# A nanobody against an HPt domain

Target, an HPt domain-containing protein from the Bacteroidota/Chlorobiota group: MKTPYNYKFINTEYLYGVSENNDFLKKIFSLFKEQVQTLKKELPEFLNTKNYEDLAELIHKAKSSISIFGMTEQAESLKLLEKDIRNSLNPETYKDRIFDFISDCENAVSEIKILENTLS

Starting nanobody: EVQLQASGGGLVQAGGSLRLSCAASGSSLLVLSMAWYRQSPGKERELVAKSSPGSTEYADSVKGRFTISNDAAKNTVDLQMNSLKPEDTAVYYCNADVAIIIGGWLTREDVWGQGTQVTVSS

The predicted pose of the binder on its target:
């Protein structure tokens, strides 16, 4: 009997049970890790340069990507953040919300690495 | 691009049975869930049945009469509809929640098939 790993950031039951194509699932994991590195670099950069159009667009893309991993609380937070940015609301809150999101993404990547070990 | 192809609708007498089938096709896709919705005239579209890995959900009005089943290898979902009632008359829509790669980004998409008419005569 296998003790389930307690994932806190990703919900893998949905992904693990669906795919019979481990090669495609590994490609998804690899791409997400690369996307997180892009987010860690570009989200603070767009925020610091006040490039709100590109910031909102990047958040929009991130929202779609993380929802695949069942990160529903983080996706809802990004939806609200995107809305605030596009409406020029609450700009004093953006920095903390972005860095909290980046931290959650780093934790999700750590959990994805654990999940990858169960596929081989 | 992901496409859903649904089949199996038609006209049936009350008490009868029908089987709907839906197949998802496309390159480089992962199907996260598949579902059947229906829309009766003058009403909003409603969930009928949803199949996810390890989870099956049914509308209360169809429990015990309808059975959803999936074949993950073929990316297909079927809806077996037994003991049909006139109130089951509706256009039935297949729906899939998928992961694909768009512009180098991993993207979750909600995809709909064209509807198929189910008519249950009294």
């Amino acid at each position: 009997m296998k003790t389930p790993y307690n994932y806190k950031f990703i919900n893998t039951e949905y992904l693990y049970g669906v795919s019979e194509n481990n090669d495609f699932l590994k490609k998804i994991f690899s791409l997400f890790k690369e996307q997180v590195q892009t987010l860690k670099k570009e989200l603070p950069e767009f925020l610091n340069t006040k490039n709100y159009e590109d910031l909102a667009e990047l958040i929009h893309k991130a929202k779609s990507s993380i929802s695949i991993f069942g990160m529903t609380e983080q996706a809802e937070s990004l939806k609200l953040l995107e809305k605030d940015i596009r409406n020029s609301l609450n700009p004093e809150t953006y920095k903390d919300r972005i860095f909290d999101f980046i931290s959650d993404c780093e934790n999700a990547v750590s959990e994805i690495k654990i999940l990858e070990n169960t596929l081989s | 691009e992901v496409q859903l192809q649904a089949s199996g609708g038609g006209l049936v007498q009350a008490g009868g049975s029908l089987r709907l089938s839906c197949a998802a096709s496309g390159s480089s896709l992962l199907v996260l869930s598949m579902a059947w919705y229906r829309q009766s005239p003058g009403k909003e579209r409603e969930l009928v049945a949803k199949s996810s890995p390890g989870s099956t959900e049914y509308a209360d009005s169809v429990k015990g009469r309808f059975t959803i089943s999936n074949d993950a290898a073929k990316n297909t979902v079927d809806l077996q509809m037994n003991s049909l009632k006139p109130e089951d008359t509706a256009v039935y829509y297949c729906n899939a929640d998928v992961a694909i790669i768009i512009g180098g980004w991993l993207t979750r998409e909600d995809v709909w098939g064209q509807g198929t008419q189910v008519t249950v005569s009294s």

The site was mostly helical. Target Tyr14, Val18, Phe24 and Ile28 formed a nonpolar patch for CDR1, while CDR3 reached a surface including Leu31, Gln35, Leu39, Leu58, Lys61, Ser64, Ser65 and Ile68. Residues are numbered sequentially along each chain, without an antibody scheme, and mutations always belong to the binder.

All structures and effects on binding were computed, and none was measured. Each candidate was built from and compared with the incumbent, the best design up to that point.

## S28E/L32A/L106K

Predicted affinity decreased sharply with S28E/L32A/L106K, and no reliable pose emerged. Binder Ser28 had rested on target Phe24, Leu32 on Tyr14, and Leu106 on Ile28, Ile68 and Phe69. Placing charges against these nonpolar surfaces while shortening Leu32 probably undermined the fit.

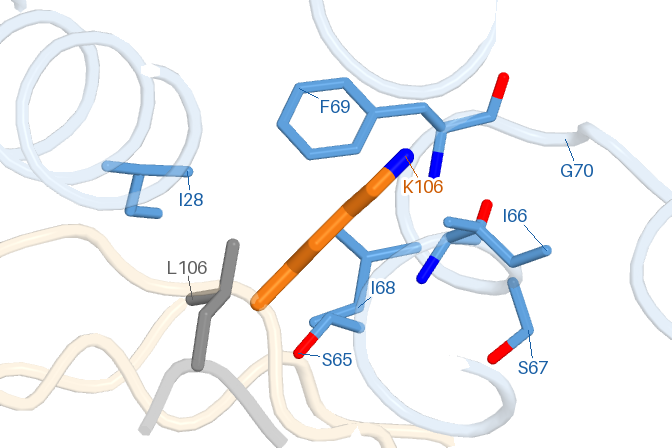
L106K overlaid on the earlier pose near target Ile28, Ile68 and Phe69, with the old side chain gray, the new one orange and target residues blue. Throughout, dashed lines are the polar contacts of just the one model drawn; only those that persist from model to model count as bonds in the text.

## S33Y/W105Q

S33Y/W105Q was a poorer predicted binder, with uncertain placement. Binder Ser33 had no steady contact, whereas Trp105 had packed against target Gln35, Leu39, Leu58 and Lys61. Glutamine is smaller and more polar, and probably could not replace the indole ring.

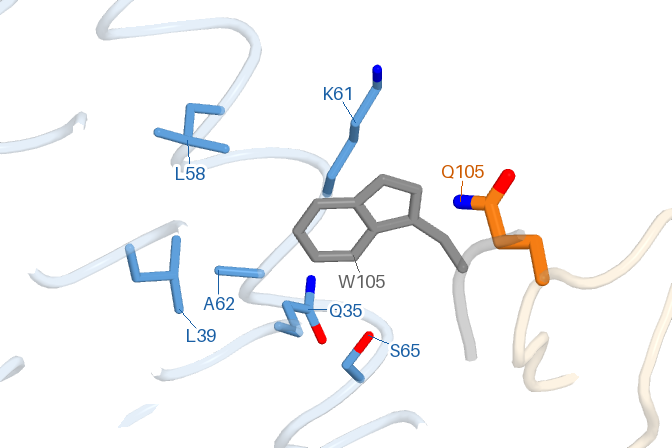
W105Q beside target Gln35, Leu39, Leu58 and Lys61.

## V31Y/L32V/W105H

The modelled interface deteriorated greatly with V31Y/L32V/W105H, leaving no dependable pose. Histidine offered a smaller, more polar ring for the Trp105 pocket. Valine also shortened the side chain facing target Tyr14, and tyrosine added bulk near target Val18, so the cause remained ambiguous.

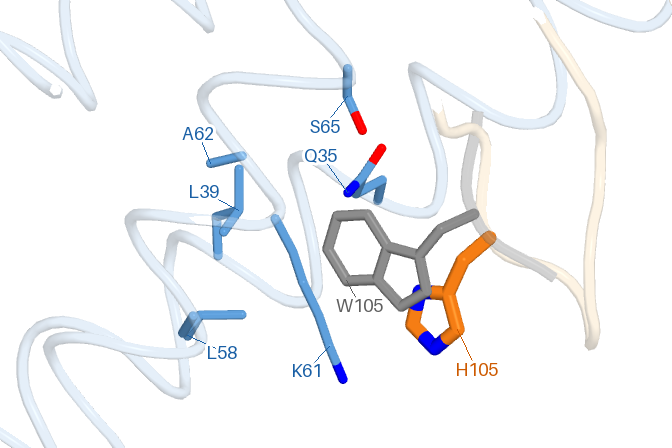
W105H beside target Leu39, Leu58 and Lys61.

## L29K/L30K/A99E

L29K/L30K/A99E was predicted to be strongly deleterious and could not be placed reliably. Binder Leu29 had grazed target Phe24, Leu30 had covered Val18, Phe24 and Ile28, and Ala99 had met Ile68. Burying charges there would presumably cost hydration without supplying partners.

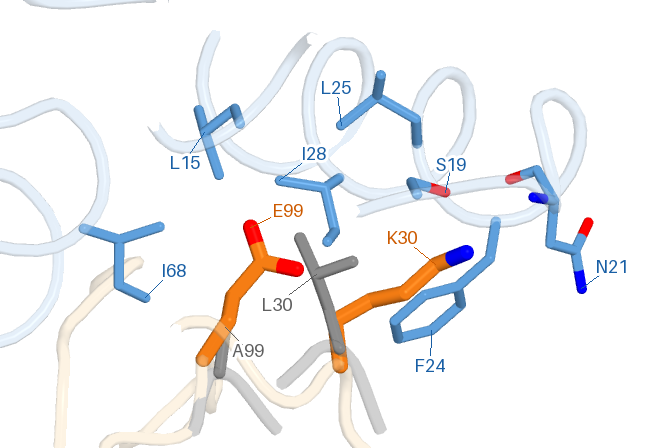
L30K/A99E overlaid on the earlier pose near target Phe24, Ile28 and Ile68.

## L29F/S52A/A99L

With L29F/S52A/A99L, predicted affinity decreased and the pose became uncertain. Binder positions 29 and 52 had contributed little direct contact. Leucine may have been too large for the space Ala99 occupied against target Ile68.

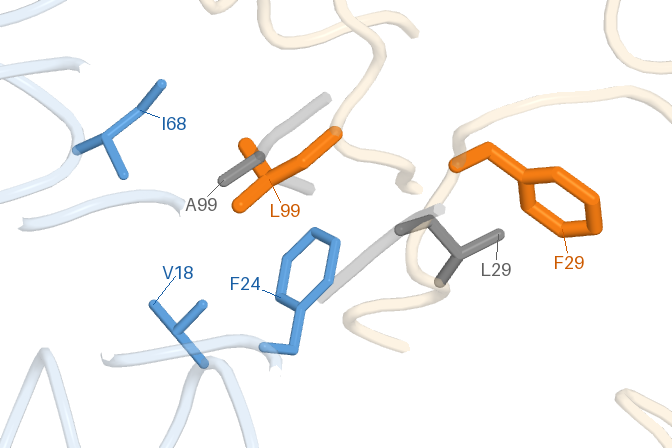
A99L and L29F with target Val18, Phe24 and Ile68.

## L29V/D97E/L106R

L29V/D97E/L106R gave a much poorer predicted binder with no settled pose. The first two mutations were conservative and involved little contact. Suspicion therefore fell on arginine, which brought a charge to the hydrophobic seat of binder Leu106.

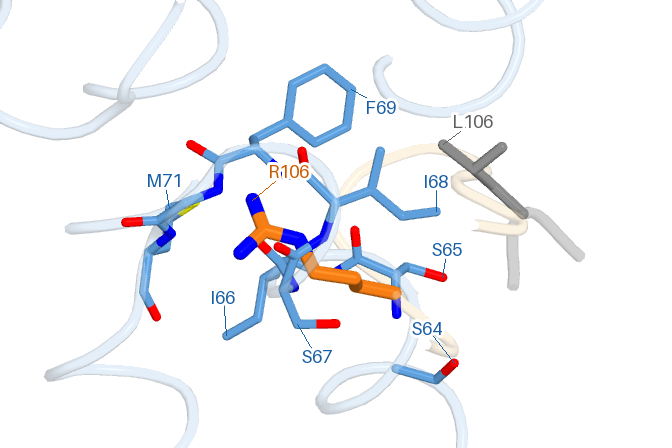
L106R overlaid on the earlier pose near target Ser65, Ile68 and Phe69.

## L30M/S33Y

L30M/S33Y was predicted to be neutral, and the incumbent stayed. Binder Met30, flexible and still nonpolar, kept target Phe24 and Ile28 while exchanging Val18 for Leu25. Tyr33 made no steady contact, and its tolerance here pointed to W105Q as the earlier liability.

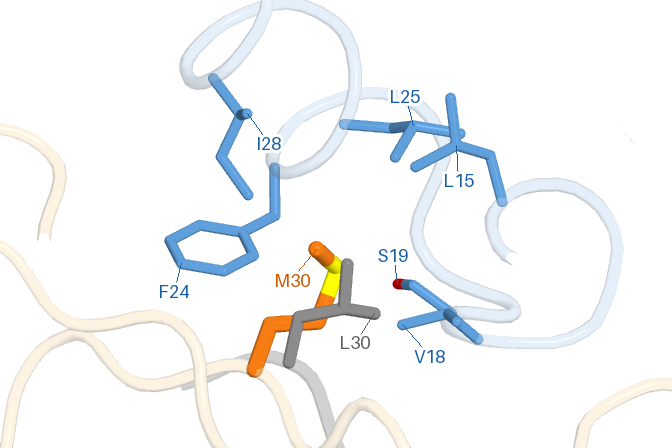
L30M among target Val18, Phe24, Leu25 and Ile28.

## L32E/P53W

Predicted affinity fell steeply with L32E/P53W, and no trustworthy pose remained. Binder Leu32 and Pro53 had both packed on target Tyr14, with Pro53 also touching Gly17 and Val18. A carboxylate against the aromatic ring, a bulky indole against the helix, or both could have been responsible.

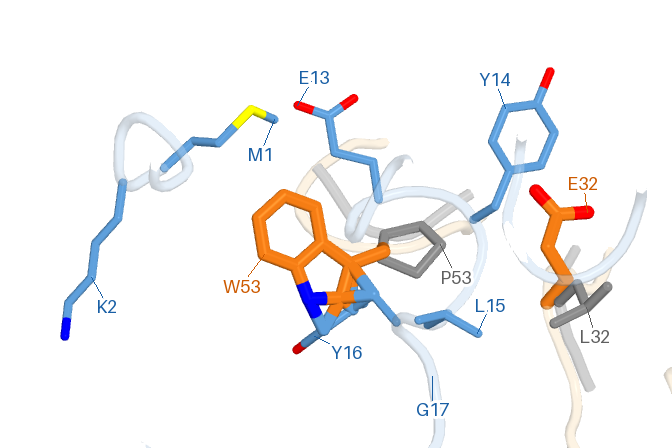
P53W and L32E near target Glu13, Tyr14 and Gly17.

## S28Q/L29F/A99K

S28Q/L29F/A99K made the modelled interface far worse, with no clear binding position. Glutamine and phenylalanine added bulk near target Phe24. Lysine was the third larger replacement for binder Ala99 to accompany a decline, suggesting limited room at target Ile68.

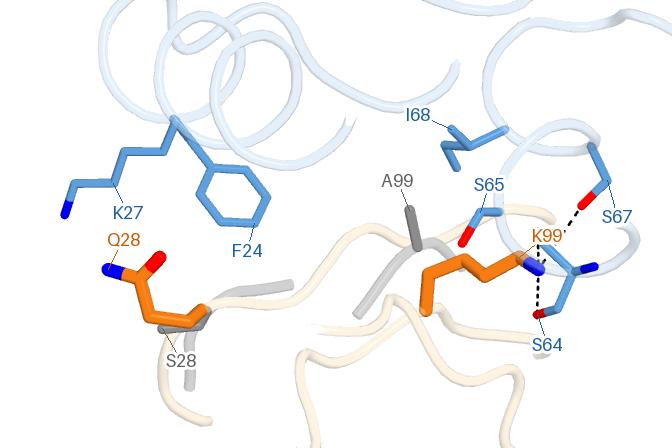
A99K and S28Q with target Phe24, Lys27 and Ile68.

## L106N/T107W

Predicted affinity increased with L106N/T107W, which became the incumbent. Binder Thr107 had only brushed the target, but Trp107 lay against His60, Lys61 and Ser64. Asn106 lost target Phe69, kept Ile28, Ile68 and its backbone hydrogen bond to Ser65, and added packing on Leu31 and Ser65 plus a hydrogen bond to the Ile28 backbone.

Elsewhere, binder Ile101 reached target Phe24, and the Gly104 backbone bonded to Gln35. The broad indole surface plausibly helped, although neither mutation was tested alone.

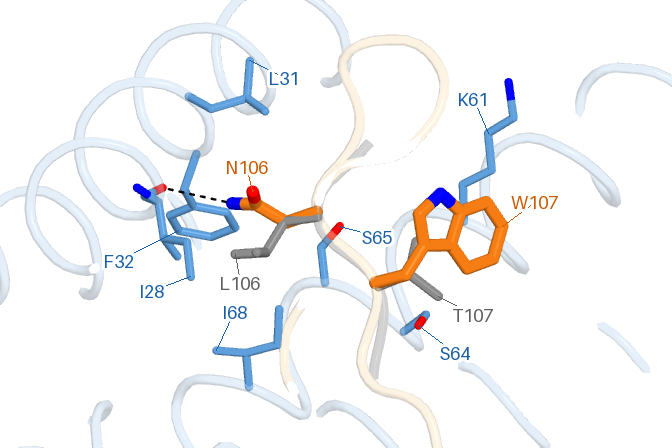
L106N/T107W with target Ile28, Leu31, Lys61, Ser64 and Ile68.

## L29F/N106G

L29F/N106G was predicted to be highly deleterious and gave no reliable pose. Binder position 29 had scarcely touched the target, but glycine removed the side chain lodged among target Ile28, Leu31 and Ile68. It probably left a cavity and loosened CDR3.

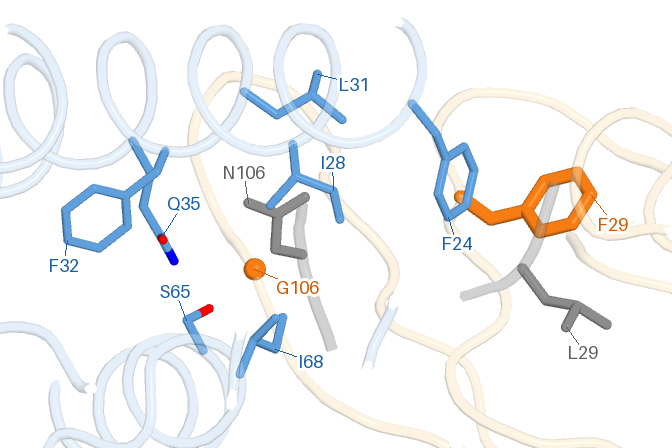
N106G and L29F with target Phe24, Ile28, Leu31 and Ile68.

## L29F/L32H

The modelled interface deteriorated with L29F/L32H. Binder His32 still packed on target Tyr14 and bonded to its backbone, while the CDR1 backbone gained hydrogen bonds to Val18, Ser19 and Asn21. However, binder Asn106 lost its packing on target Leu31, and Arg108 its packing on Ile68. The new polar contacts apparently did not repay those losses.

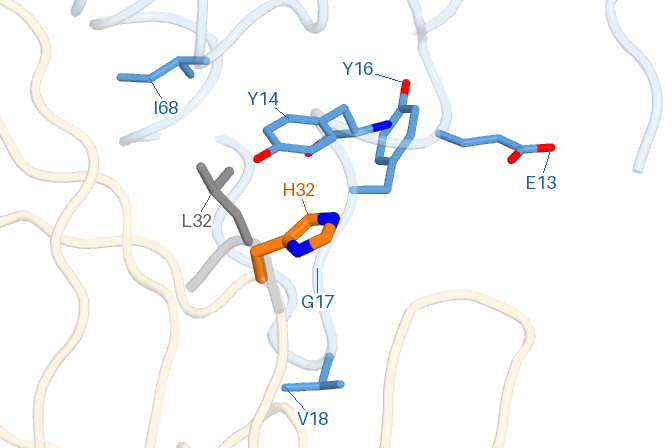
L32H beside target Tyr14, Gly17 and Val18.

## V31M/G104S/W105Y

V31M/G104S/W105Y was a far poorer predicted binder, without a credible pose. Binder Val31 had been peripheral, but Gly104 had bonded to target Gln35 through its backbone. Serine may have strained that part of the loop, and tyrosine may have underfilled the Trp105 pocket.

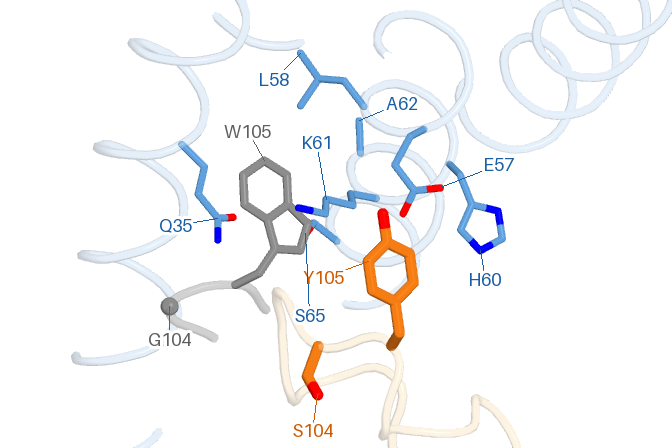
W105Y/G104S overlaid on the earlier pose near target Gln35, Leu58 and Lys61.

## L32F/P53Y/N106L

L32F/P53Y/N106L was predicted to be beneficial and was carried forward. Binder Phe32 kept target Tyr14 and added Val18, whereas Tyr53 retained only Gly17 from proline's contacts. The restored Leu106 gave up asparagine's hydrogen bond but extended the packing to target Phe32 and Gln35. Its backbone now bonded to Gln35 as well as Ser65, while binder Gly104 lost its Gln35 bond. Fuller nonpolar packing was a plausible source of the gain.

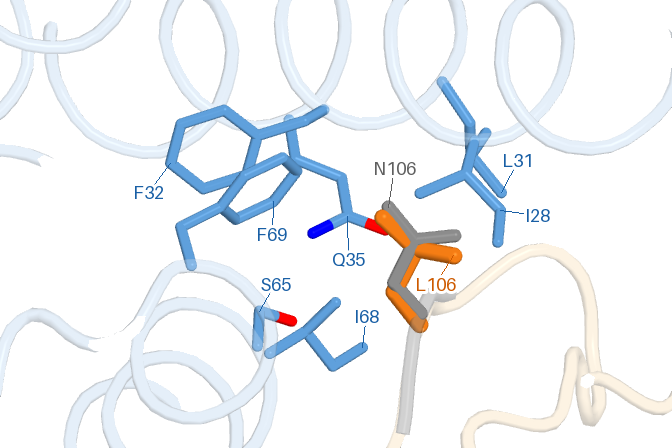
N106L among target Ile28, Leu31, Phe32, Gln35 and Ile68.

## G104P/R108L

Predicted affinity decreased drastically with G104P/R108L, and the pose was unresolved. Binder Arg108 had packed on target Tyr14, Ser67 and Ile68, with hydrogen bonds to Tyr14, Ser64 and the Ser67 backbone. Leucine could not supply the side-chain bonds, and proline may have distorted the loop just before Trp105.

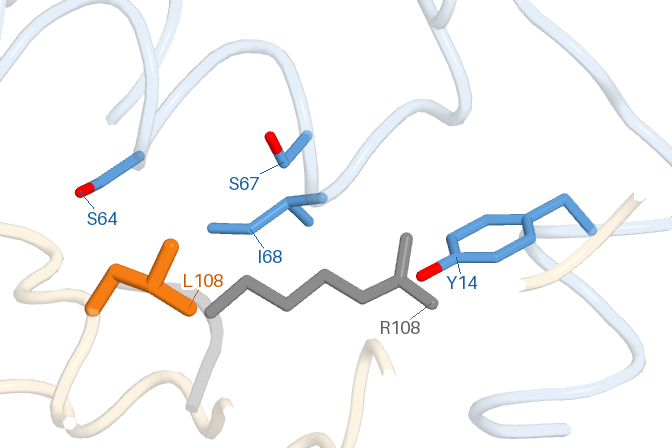
R108L beside target Tyr14, Ser64, Ser67 and Ile68.

## S28P/L29F

The modelled interface improved with S28P/L29F, giving a new incumbent. Binder Pro28 packed on target Phe24 as serine had, Phe29 remained marginal, and Arg108 lost its bond to target Tyr14. These contacts did not explain the gain, though proline may have stiffened CDR1. The result also suggested that L29F was not the main problem in earlier candidates.

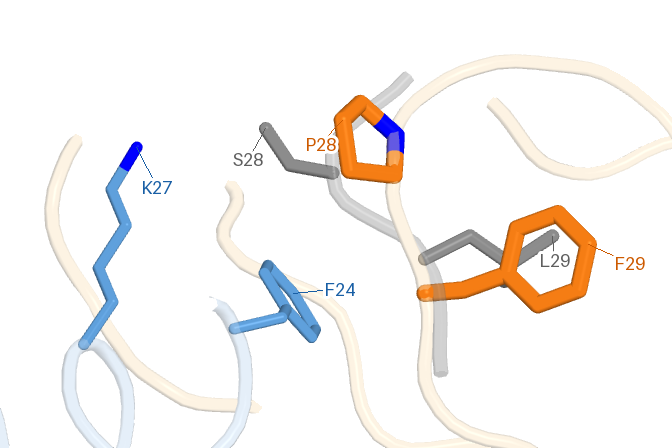
S28P/L29F near target Phe24 and Lys27.

## L30W/R108Y

L30W/R108Y yielded a much poorer predicted binder. Binder Trp30 lost target Val18 but spread onto Leu15, Ser19, Asn21 and Leu25, bonding to the Leu15 backbone. Tyr108 gained packing and a hydrogen bond with target Tyr14 but lost the bond to the Ser67 backbone. That loss or crowding by the indole may have mattered, but the wider contacts gave no clear explanation.

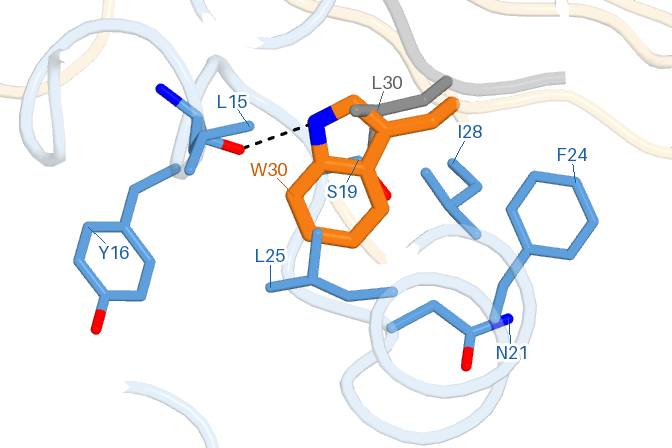
L30W among target Leu15, Ser19, Phe24, Leu25 and Ile28.

## V31T/S55G/E109I

V31T/S55G/E109I increased predicted affinity and was retained. None of these binder residues touched the target steadily before or after, so any effect was presumably indirect, perhaps through loop shape or removal of a negative charge.

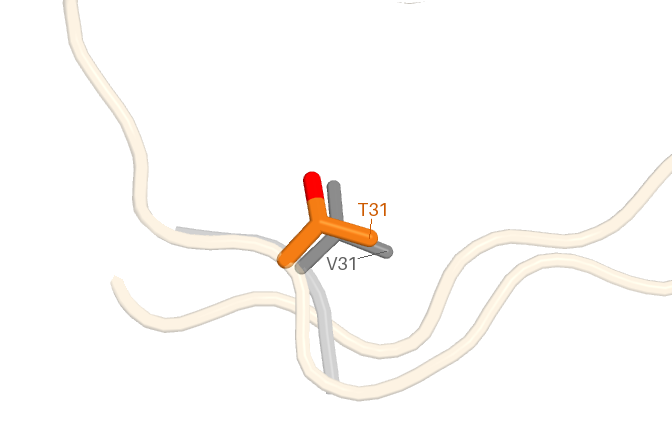
V31T, with no target residue close enough to be drawn.

## What the predictions favored

The best design combined S28P/L29F/V31T/L32F/P53Y/S55G/T107W/E109I. It was a far better predicted binder than the start, with a confidently modelled interface.

Final nanobody: EVQLQASGGGLVQAGGSLRLSCAASGSPFLTFSMAWYRQSPGKERELVAKSSYGGTEYADSVKGRFTISNDAAKNTVDLQMNSLKPEDTAVYYCNADVAIIIGGWLWRIDVWGQGTQVTVSS

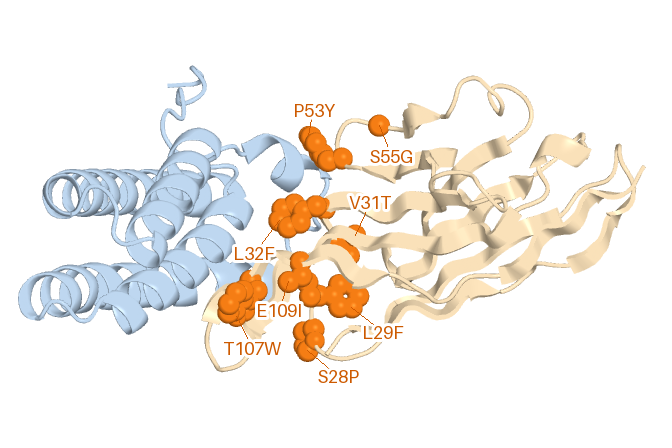
The final complex, with the target pale blue, the binder pale orange and side chains that differ from the start as orange spheres.

The predictions favored a largely hydrophobic CDR3 core. Binder Trp105 occupied the pocket at target Leu39, Leu58 and Lys61, Leu106 sat among Ile28, Leu31, Phe32 and Ile68, and Trp107 covered Lys61 and Ser64. Binder Ile101 met target Phe24, Lys27 and Leu31, a small Ala99 fitted against Ile68, and Arg108 hydrogen-bonded to Ser64 and Ser67.

On the patch around target Tyr14 and Phe24, the models favored a compact binder Pro28, leucine or methionine at 30, and aromatic Phe32 and Tyr53.

Candidates were predicted to fare worse with charges at 28, 30, 32, 99 or 106, larger residues at 99, glycine at 106, or replacements for Gly104, Trp105 or Arg108. Because mutations came in groups, each preference remained an inference, but well-fitted nonpolar side chains generally appeared to matter more than additional hydrogen bonds.